Binding a Marinomonas glyoxalase-family protein

A phenylalanine set between a valine and a glutamate marks a long loop on the target, a glyoxalase/fosfomycin resistance/dioxygenase domain-containing protein from Marinomonas.

Target sequence: MSQHTVFVENLADATSYYQSVFGLQPKVGSESSEPTPSLSLSASGANKQGVSLLLVEDALAAMEATKVSHSMSAIEWHSAQFWEDYHAFSGFGVVFESLPNEQAQHKQVTFMDAYGVHWQLIATE

Starting 65-residue minibinder: MEYIRALGFYEKDGEDIYEVELFREDGSVEIVELTDEEMRKRFPIAHKNLKRLRRRGYRRVFRRR

Predicted starting complex, target first:
């Protein structure tokens, strides 16, 4: 299982963001306060994205991560409702890196979220 | 109904400017630059999230050519 670490300034705000925008939920028992507050989020239920994030509350690390954000690989987000999800992400203010690629067998587009994490939205067809 | 696709943001004359694609009801698409106040008033959820990126020092613009 691959887990992506995200450094954030405020753990509660970040948790709320990923819950509302991506539907991720806290993993039971993953909350820690040492060395700094952290919490794992993952897809749940019928949402079989295989996505796992470790949110770590560390404002200095969050600022340092900004310096390398553009070189990080994108996390795949599979969607049965590509355009609906595309517009929802747009309304949340993600930064799209390109126009959607509609020439591929499965529509896809990459974007950066509010915490500098890169995602690839991919239609499942 | 109008909706947007955020392309990025940058600083101009000490003010943060949001670059967005505005999708209009007639199907036209326009790239517009919104001030912080305009963005906050018209698209408050997107404004809050983009402001977090700005506070982290992201000043990149992901532009279509």
């Amino acid at each position: 299982m691959s887990q992506h670490t995200v450094f954030v300034e405020n753990l509660a705000d970040a948790t709320s963001y990923y819950q509302s925008v991506f539907g991720l939920q806290p993993k039971v028992g993953s909350e820690s306060s040492e060395p700094t507050p952290s919490l794992s989020l993952s897809a749940s239920g019928a949402n079989k994205q295989g996505v796992s994030l470790l949110l770590v509350e560390d404002a200095l690390a969050a600022m340092e991560a900004t310096k390398v954000s553009h070189s990080m690989s994108a996390i795949e987000w599979h969607s049965a409702q590509f355009w609906e999800d595309y517009h929802a992400f747009s309304g949340f203010g993600v930064v799209f890196e390109s126009l959607p690629n509609e020439q591929a067998q499965h529509k896809q587009v990459t974007f950066m979220d509010a915490y500098g994490v890169h995602w690839q939205l991919i239609a499942t067809e | 109904m109008e909706y947007i696709r955020a392309l990025g943001f940058y600083e101009k004359d000490g003010e943060d400017i949001y670059e967005v694609e505005l999708f209009r009801e007639d199907g036209s698409v326009e790239i517009v630059e919104l001030t912080d106040e305009e963005m906050r008033k018209r698209f408050p959820i997107a404004h809050k999230n983009l402001k977090r990126l700005r506070r982290r020092g992201y000043r990149r613009v992901f532009r279509r050519r």

All structures, and all verdicts on whether binding rises, falls or holds, are computed rather than measured. Target residues are always identified as such, and all others belong to the binder. Each variant is made from the working design, the best so far. The starting design has no reliable bound pose.

Problem: Would you expect Ala46Glu, in helix 2, to help the binder engage the target?

Solution: No, it is predicted to hinder engagement. Neither version settles convincingly on the target, so contacts cannot explain why. Ala46 stays.

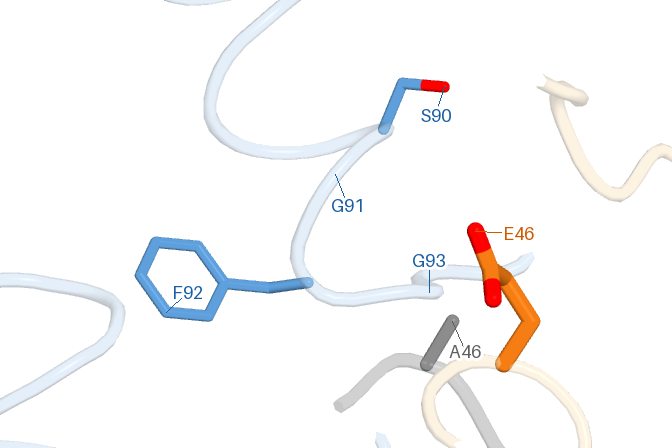
Ala46Glu, with the old side chain gray, the new one orange, and target Ser90, Gly91, Phe92 and Gly93 blue. Each close-up shows one of several predicted models, with close polar atoms joined by dashes; a bond that most other predictions lack is treated as absent in the text.

Problem: Do Arg5Ala in strand 1 and Asn49Tyr in helix 2 weaken or strengthen the binder's grip?

Solution: They strengthen the predicted grip, and both are kept. A defined pose emerges, with Ala5 against target Phe96 and Tyr49 against target Tyr17, Phe92 and Ala114. A methyl group and an aromatic ring plausibly suit these largely nonpolar patches better than arginine and asparagine, though neither substitution can be credited alone.

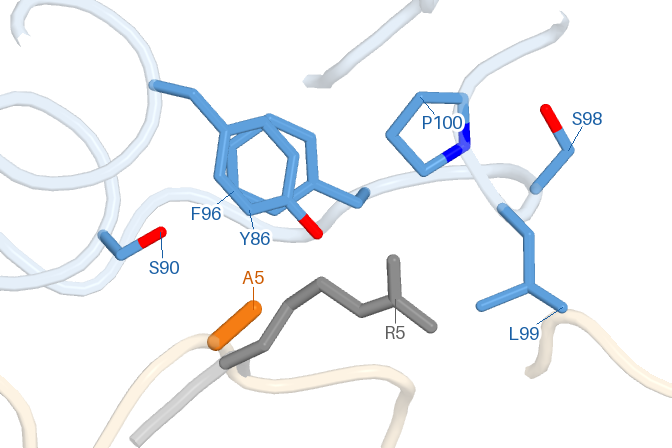
Arg5Ala with target Tyr86, Phe96 and Leu99.

Problem: Is a variant with Tyr3Phe, Ala46Gly and Tyr58Met at least as good as the working design?

Solution: No, it is predicted to fall short. Beforehand, Tyr3 in strand 1 rests on target Ser90, Ala46 grazes target residues 90 to 93, and loop residue Tyr58 meets target Thr66 and Met112. Afterwards the pose is uncertain. Glycine may loosen helix 2, but the three effects cannot be separated.

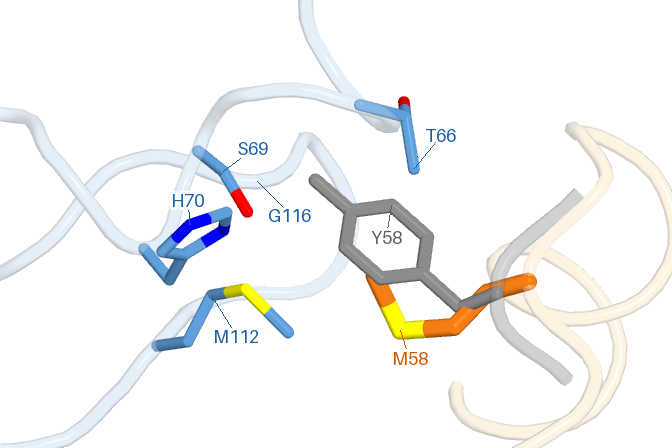
Tyr58Met with target Thr66, Ser69 and Met112.

Problem: Does Ala6Val, in strand 1, tend to improve or spoil binding?

Solution: It greatly improves predicted binding and is carried forward. Val6 keeps alanine's backbone hydrogen bond with target Phe96 and adds packing against target Val95. Leu7 and Glu21 now reach target Leu99, although Arg56 loses a hydrogen bond to target Ala62. Valine favors strands, so it may steady this segment while burying more nonpolar surface.

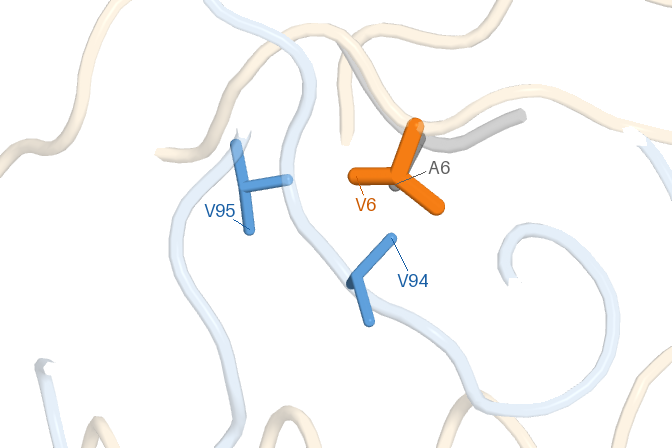
Ala6Val with target Val94 and Val95.

Problem: Are Ala46Ile and Tyr49Trp, both in helix 2, likely to harm binding?

Solution: Yes, the predicted harm is large. Ile46 presses on target Gly91 and Gly93, which alanine only brushes. Trp49 retains target Tyr17 and Ala114 but loses target Phe92, and Leu50 leaves target Gly93. The combined bulk may keep the helix from seating closely.

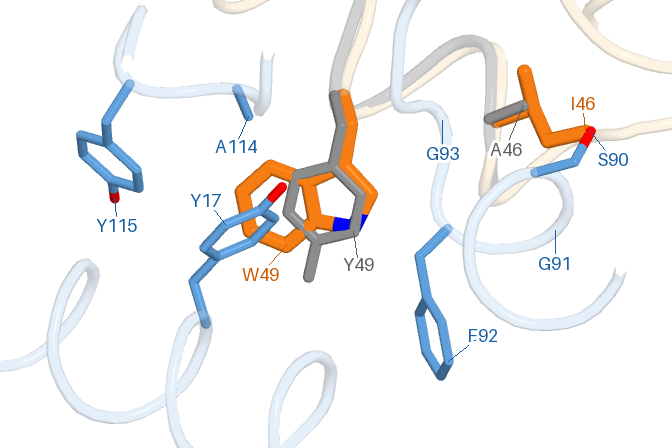
Tyr49Trp and Ala46Ile with target Tyr17, Gly91, Phe92, Gly93 and Ala114.

Problem: Are Ile4Ala in strand 1 and Val61Lys in a loop likely to make the binder stickier?

Solution: No, predicted binding is about the same, and the working design stands. Position 4 trades a backbone hydrogen bond to target Ser90 for a glancing contact, and Lys61 gives up valine's packing on target Val95 and Met112. Meanwhile Ala46 gains a backbone hydrogen bond with target Gly91, so gains and losses may cancel.

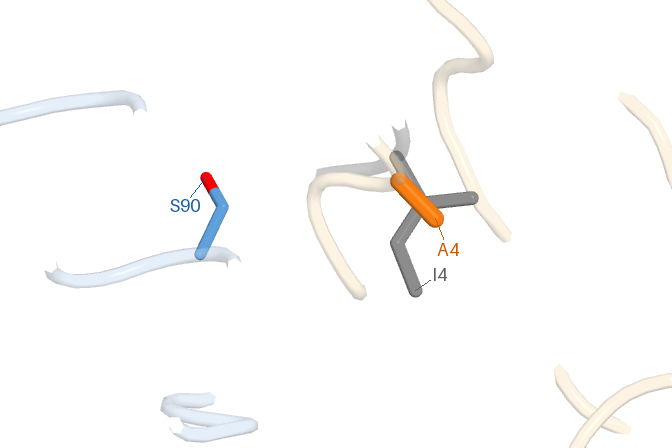
Ile4Ala with target Ser90.

Problem: Would you expect Lys12Glu, in strand 1, to help engagement?

Solution: No, it is expected to hinder it. Neither side chain has a lasting contact with the target, so the contacts leave the cost of this charge reversal unexplained.

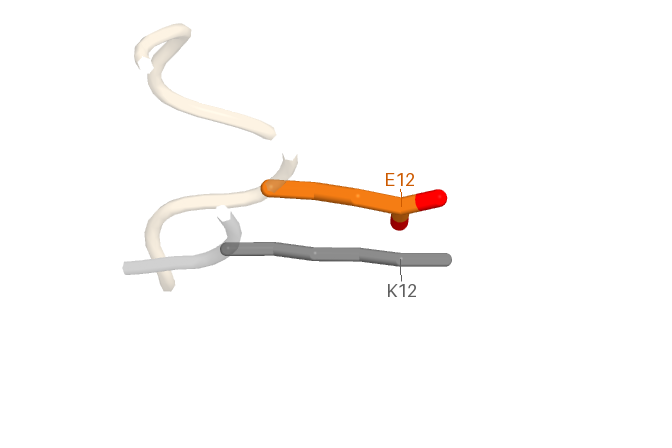
Lys12Glu, with no target residue close enough to draw.

Problem: Does Val61Lys alone weaken or strengthen the grip?

Solution: It weakens the modelled grip sharply. Packing against target Val95 and Met112 disappears, and Glu21 leaves target Leu99. Charged lysine is probably a poor replacement on this greasy patch. Since the earlier pair is neutral, Ile4Ala appears to offset the damage.

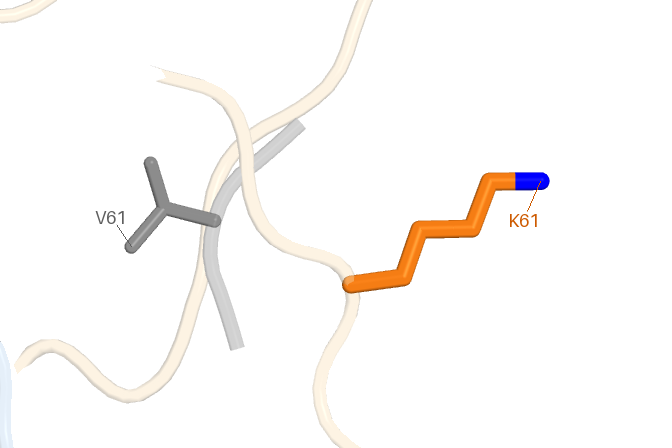
Val61Lys, with the old binder laid onto the new pose and no target residue near enough to draw.

Problem: Does Tyr49Ala clear the bar set by the working design?

Solution: No, its predicted binding falls far short. Tyrosine lies against target Tyr17, Phe92 and Ala114, whereas alanine misses the first and only skims the others. Leu7 and Leu50 also lose packing, and Arg52 loses its salt bridge with target Glu9, suggesting that the ring positions much of the interface.

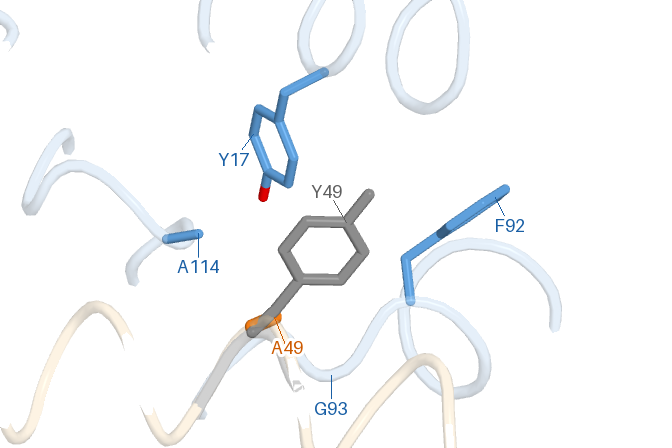
Tyr49Ala with target Tyr17, Phe92, Gly93 and Ala114.

Problem: Do Ile4Ala, Asp16Ile and Val61Lys together tend to improve or spoil binding?

Solution: They improve computed binding, and all three join the working design. Positions 4 and 61 give up the same contacts as before, and Ala46 again bonds with target Gly91. Ile31 now meets target Leu99 and Arg60 bonds to the backbone of target Glu97, while Tyr49 leaves target Ala114 and Arg56 loses hydrogen bonds to target Phe7 and Tyr115. Only Asp16Ile separates this variant from the neutral pair, so it accounts for the gain in this setting. Neither residue at position 16 steadily touches the target, so isoleucine may act indirectly, by stabilizing strand 2, where it sits.

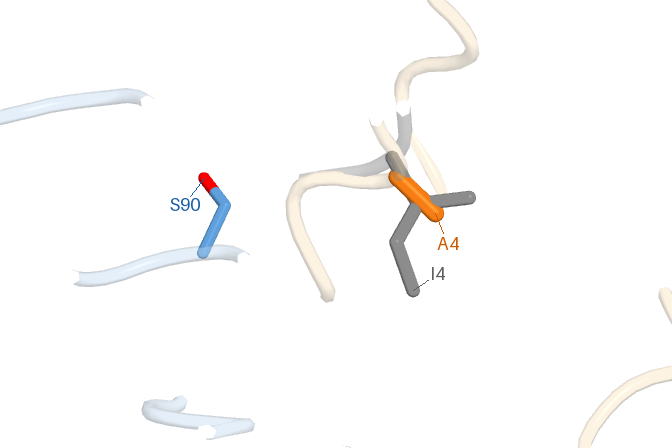
Ile4Ala beside target Ser90.

Problem: Are Leu7Phe in strand 1 and the loop substitutions Arg59Lys and Arg60Ser likely to be harmful?

Solution: Yes, they are predicted to harm binding. Position 7 shifts from target Leu99 to target Phe96, Ser60 drops arginine's hold on target Glu97, and Lys59 gains only a faint contact with target Met112. The salt bridges from Arg52 and Arg56 to target Glu9 also break. Any of these losses could contribute.

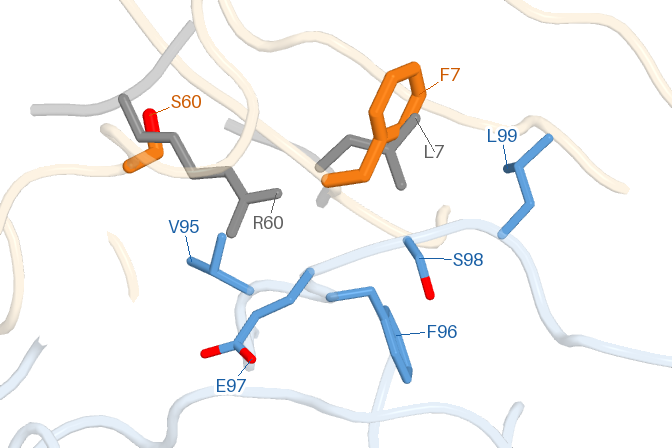
Leu7Phe and Arg60Ser with target Phe96, Glu97 and Leu99.

Problem: Is Leu7Phe by itself likely to make the binder stickier?

Solution: No, it is predicted to be less sticky. Leucine nestles against target Leu99, but phenylalanine merely grazes target Val95 and Phe96. Ile31 also loses target Leu99, and Arg60 loses target Glu97. The rigid ring seems to fit less well than a branched aliphatic chain.

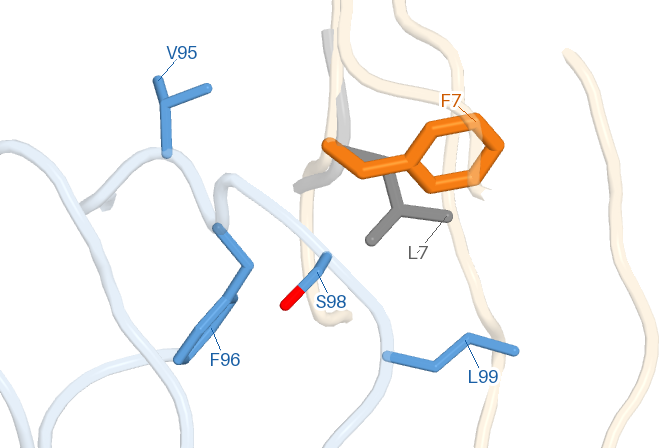
Leu7Phe with target Val95, Phe96 and Leu99.

Problem: Would you expect Leu7Phe with Arg59Lys to help engagement?

Solution: No, modelled engagement is poorer. Phe7 rests on target Phe96, Lys59 brushes target Met112, and Arg60 keeps its contacts. Positions 7 and 31 still lose target Leu99, making that the likelier common cause.

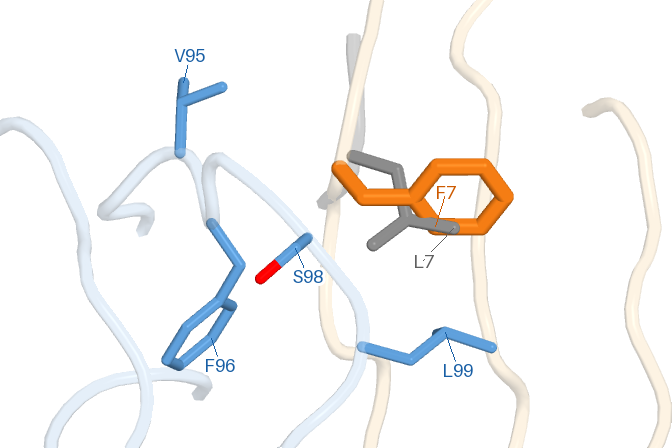
Leu7Phe beside target Phe96, Ser98 and Leu99.

Problem: Does Arg52Leu, in helix 2, weaken or strengthen the grip?

Solution: Neither, the predicted grip is essentially unchanged, and Arg52 stays. Leucine preserves packing on target Tyr115 but cannot form the salt bridge with target Glu9 or the hydrogen bond to target Ala114. Arg56 may compensate through new bonds to the backbone of target Phe7 and Tyr115.

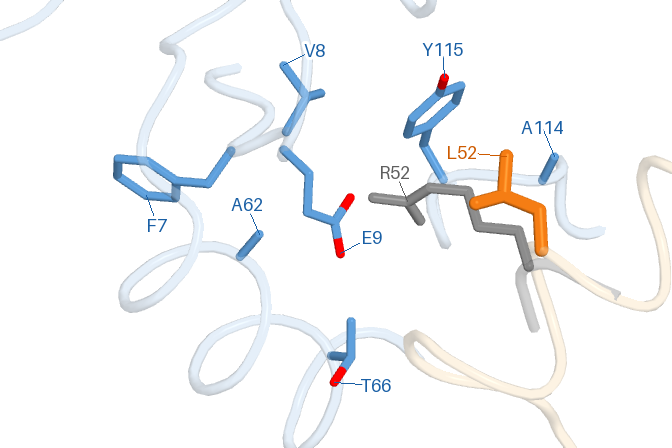
Arg52Leu with target Glu9, Ala114 and Tyr115.

Problem: Does Tyr49Val at least match the working design?

Solution: No, it is predicted to fall far below it. Tyrosine's packing against target Tyr17 and Phe92 gives way to an uncertain pose. Valine is hydrophobic, but probably too short to span these rings.

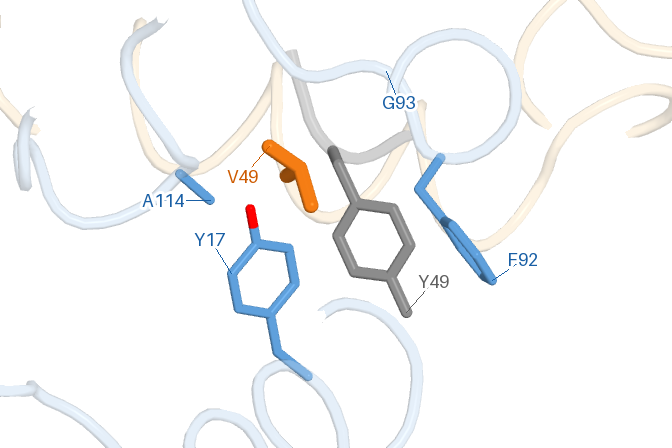
Tyr49Val with target Tyr17, Phe92, Gly93 and Ala114.

Problem: Do Leu7Phe, Glu19Gln and Arg63Leu tend to improve or spoil binding?

Solution: They tend to spoil predicted binding. Position 19 in strand 2 and position 63 in a loop make no persistent target contact before or after. Phe7 again moves to target Phe96, and positions 7 and 31 lose target Leu99, as in the other Leu7Phe variants.

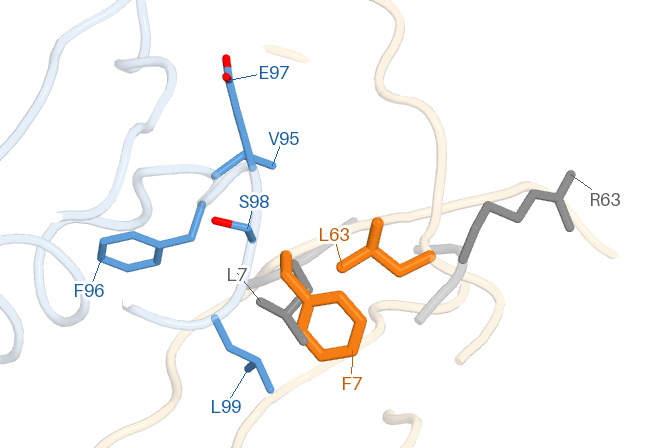
Leu7Phe and Arg63Leu with target Val95, Phe96, Glu97 and Leu99.

The best design overall carries Ile4Ala, Arg5Ala, Ala6Val, Asp16Ile, Asn49Tyr and Val61Lys. It has a confidently modelled interface and is predicted to bind far better than the start.

Its sequence: MEYAAVLGFYEKDGEIIYEVELFREDGSVEIVELTDEEMRKRFPIAHKYLKRLRRRGYRRKFRRR

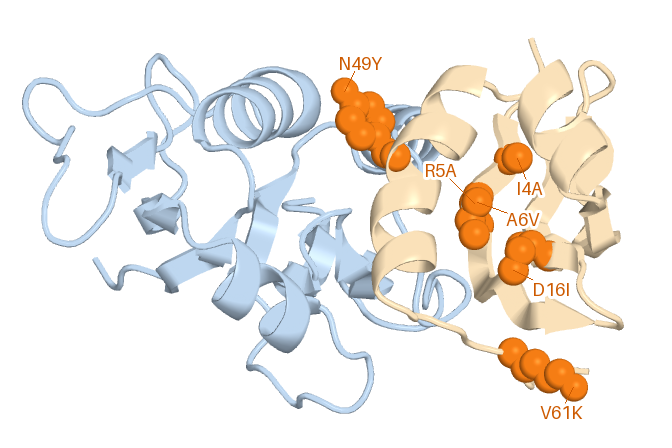
The whole final complex, with the target pale blue, the binder pale orange and side chains that differ from the start as orange spheres.

The predictions favor a binder that lays a strand along the target loop around Phe96. That strand works best with valine at position 6, bonded backbone to backbone with target Phe96, and leucine at 7, joining Ile31 on target Leu99. A small Ala5 fits against target Tyr86 and Phe96. On helix 2, they favor tyrosine at 49 against target Tyr17 and Phe92, and alanine at 46 beside target Gly91. Position 52 accepts arginine or leucine against target Tyr115. Away from the interface, isoleucine at 16 helps in the presence of Ala4 and Lys61.

The predictions disfavor short side chains at 49, enlarging 46 and 49 together, phenylalanine at 7, glutamate at 12 or 46, and lysine at 61 without alanine at 4.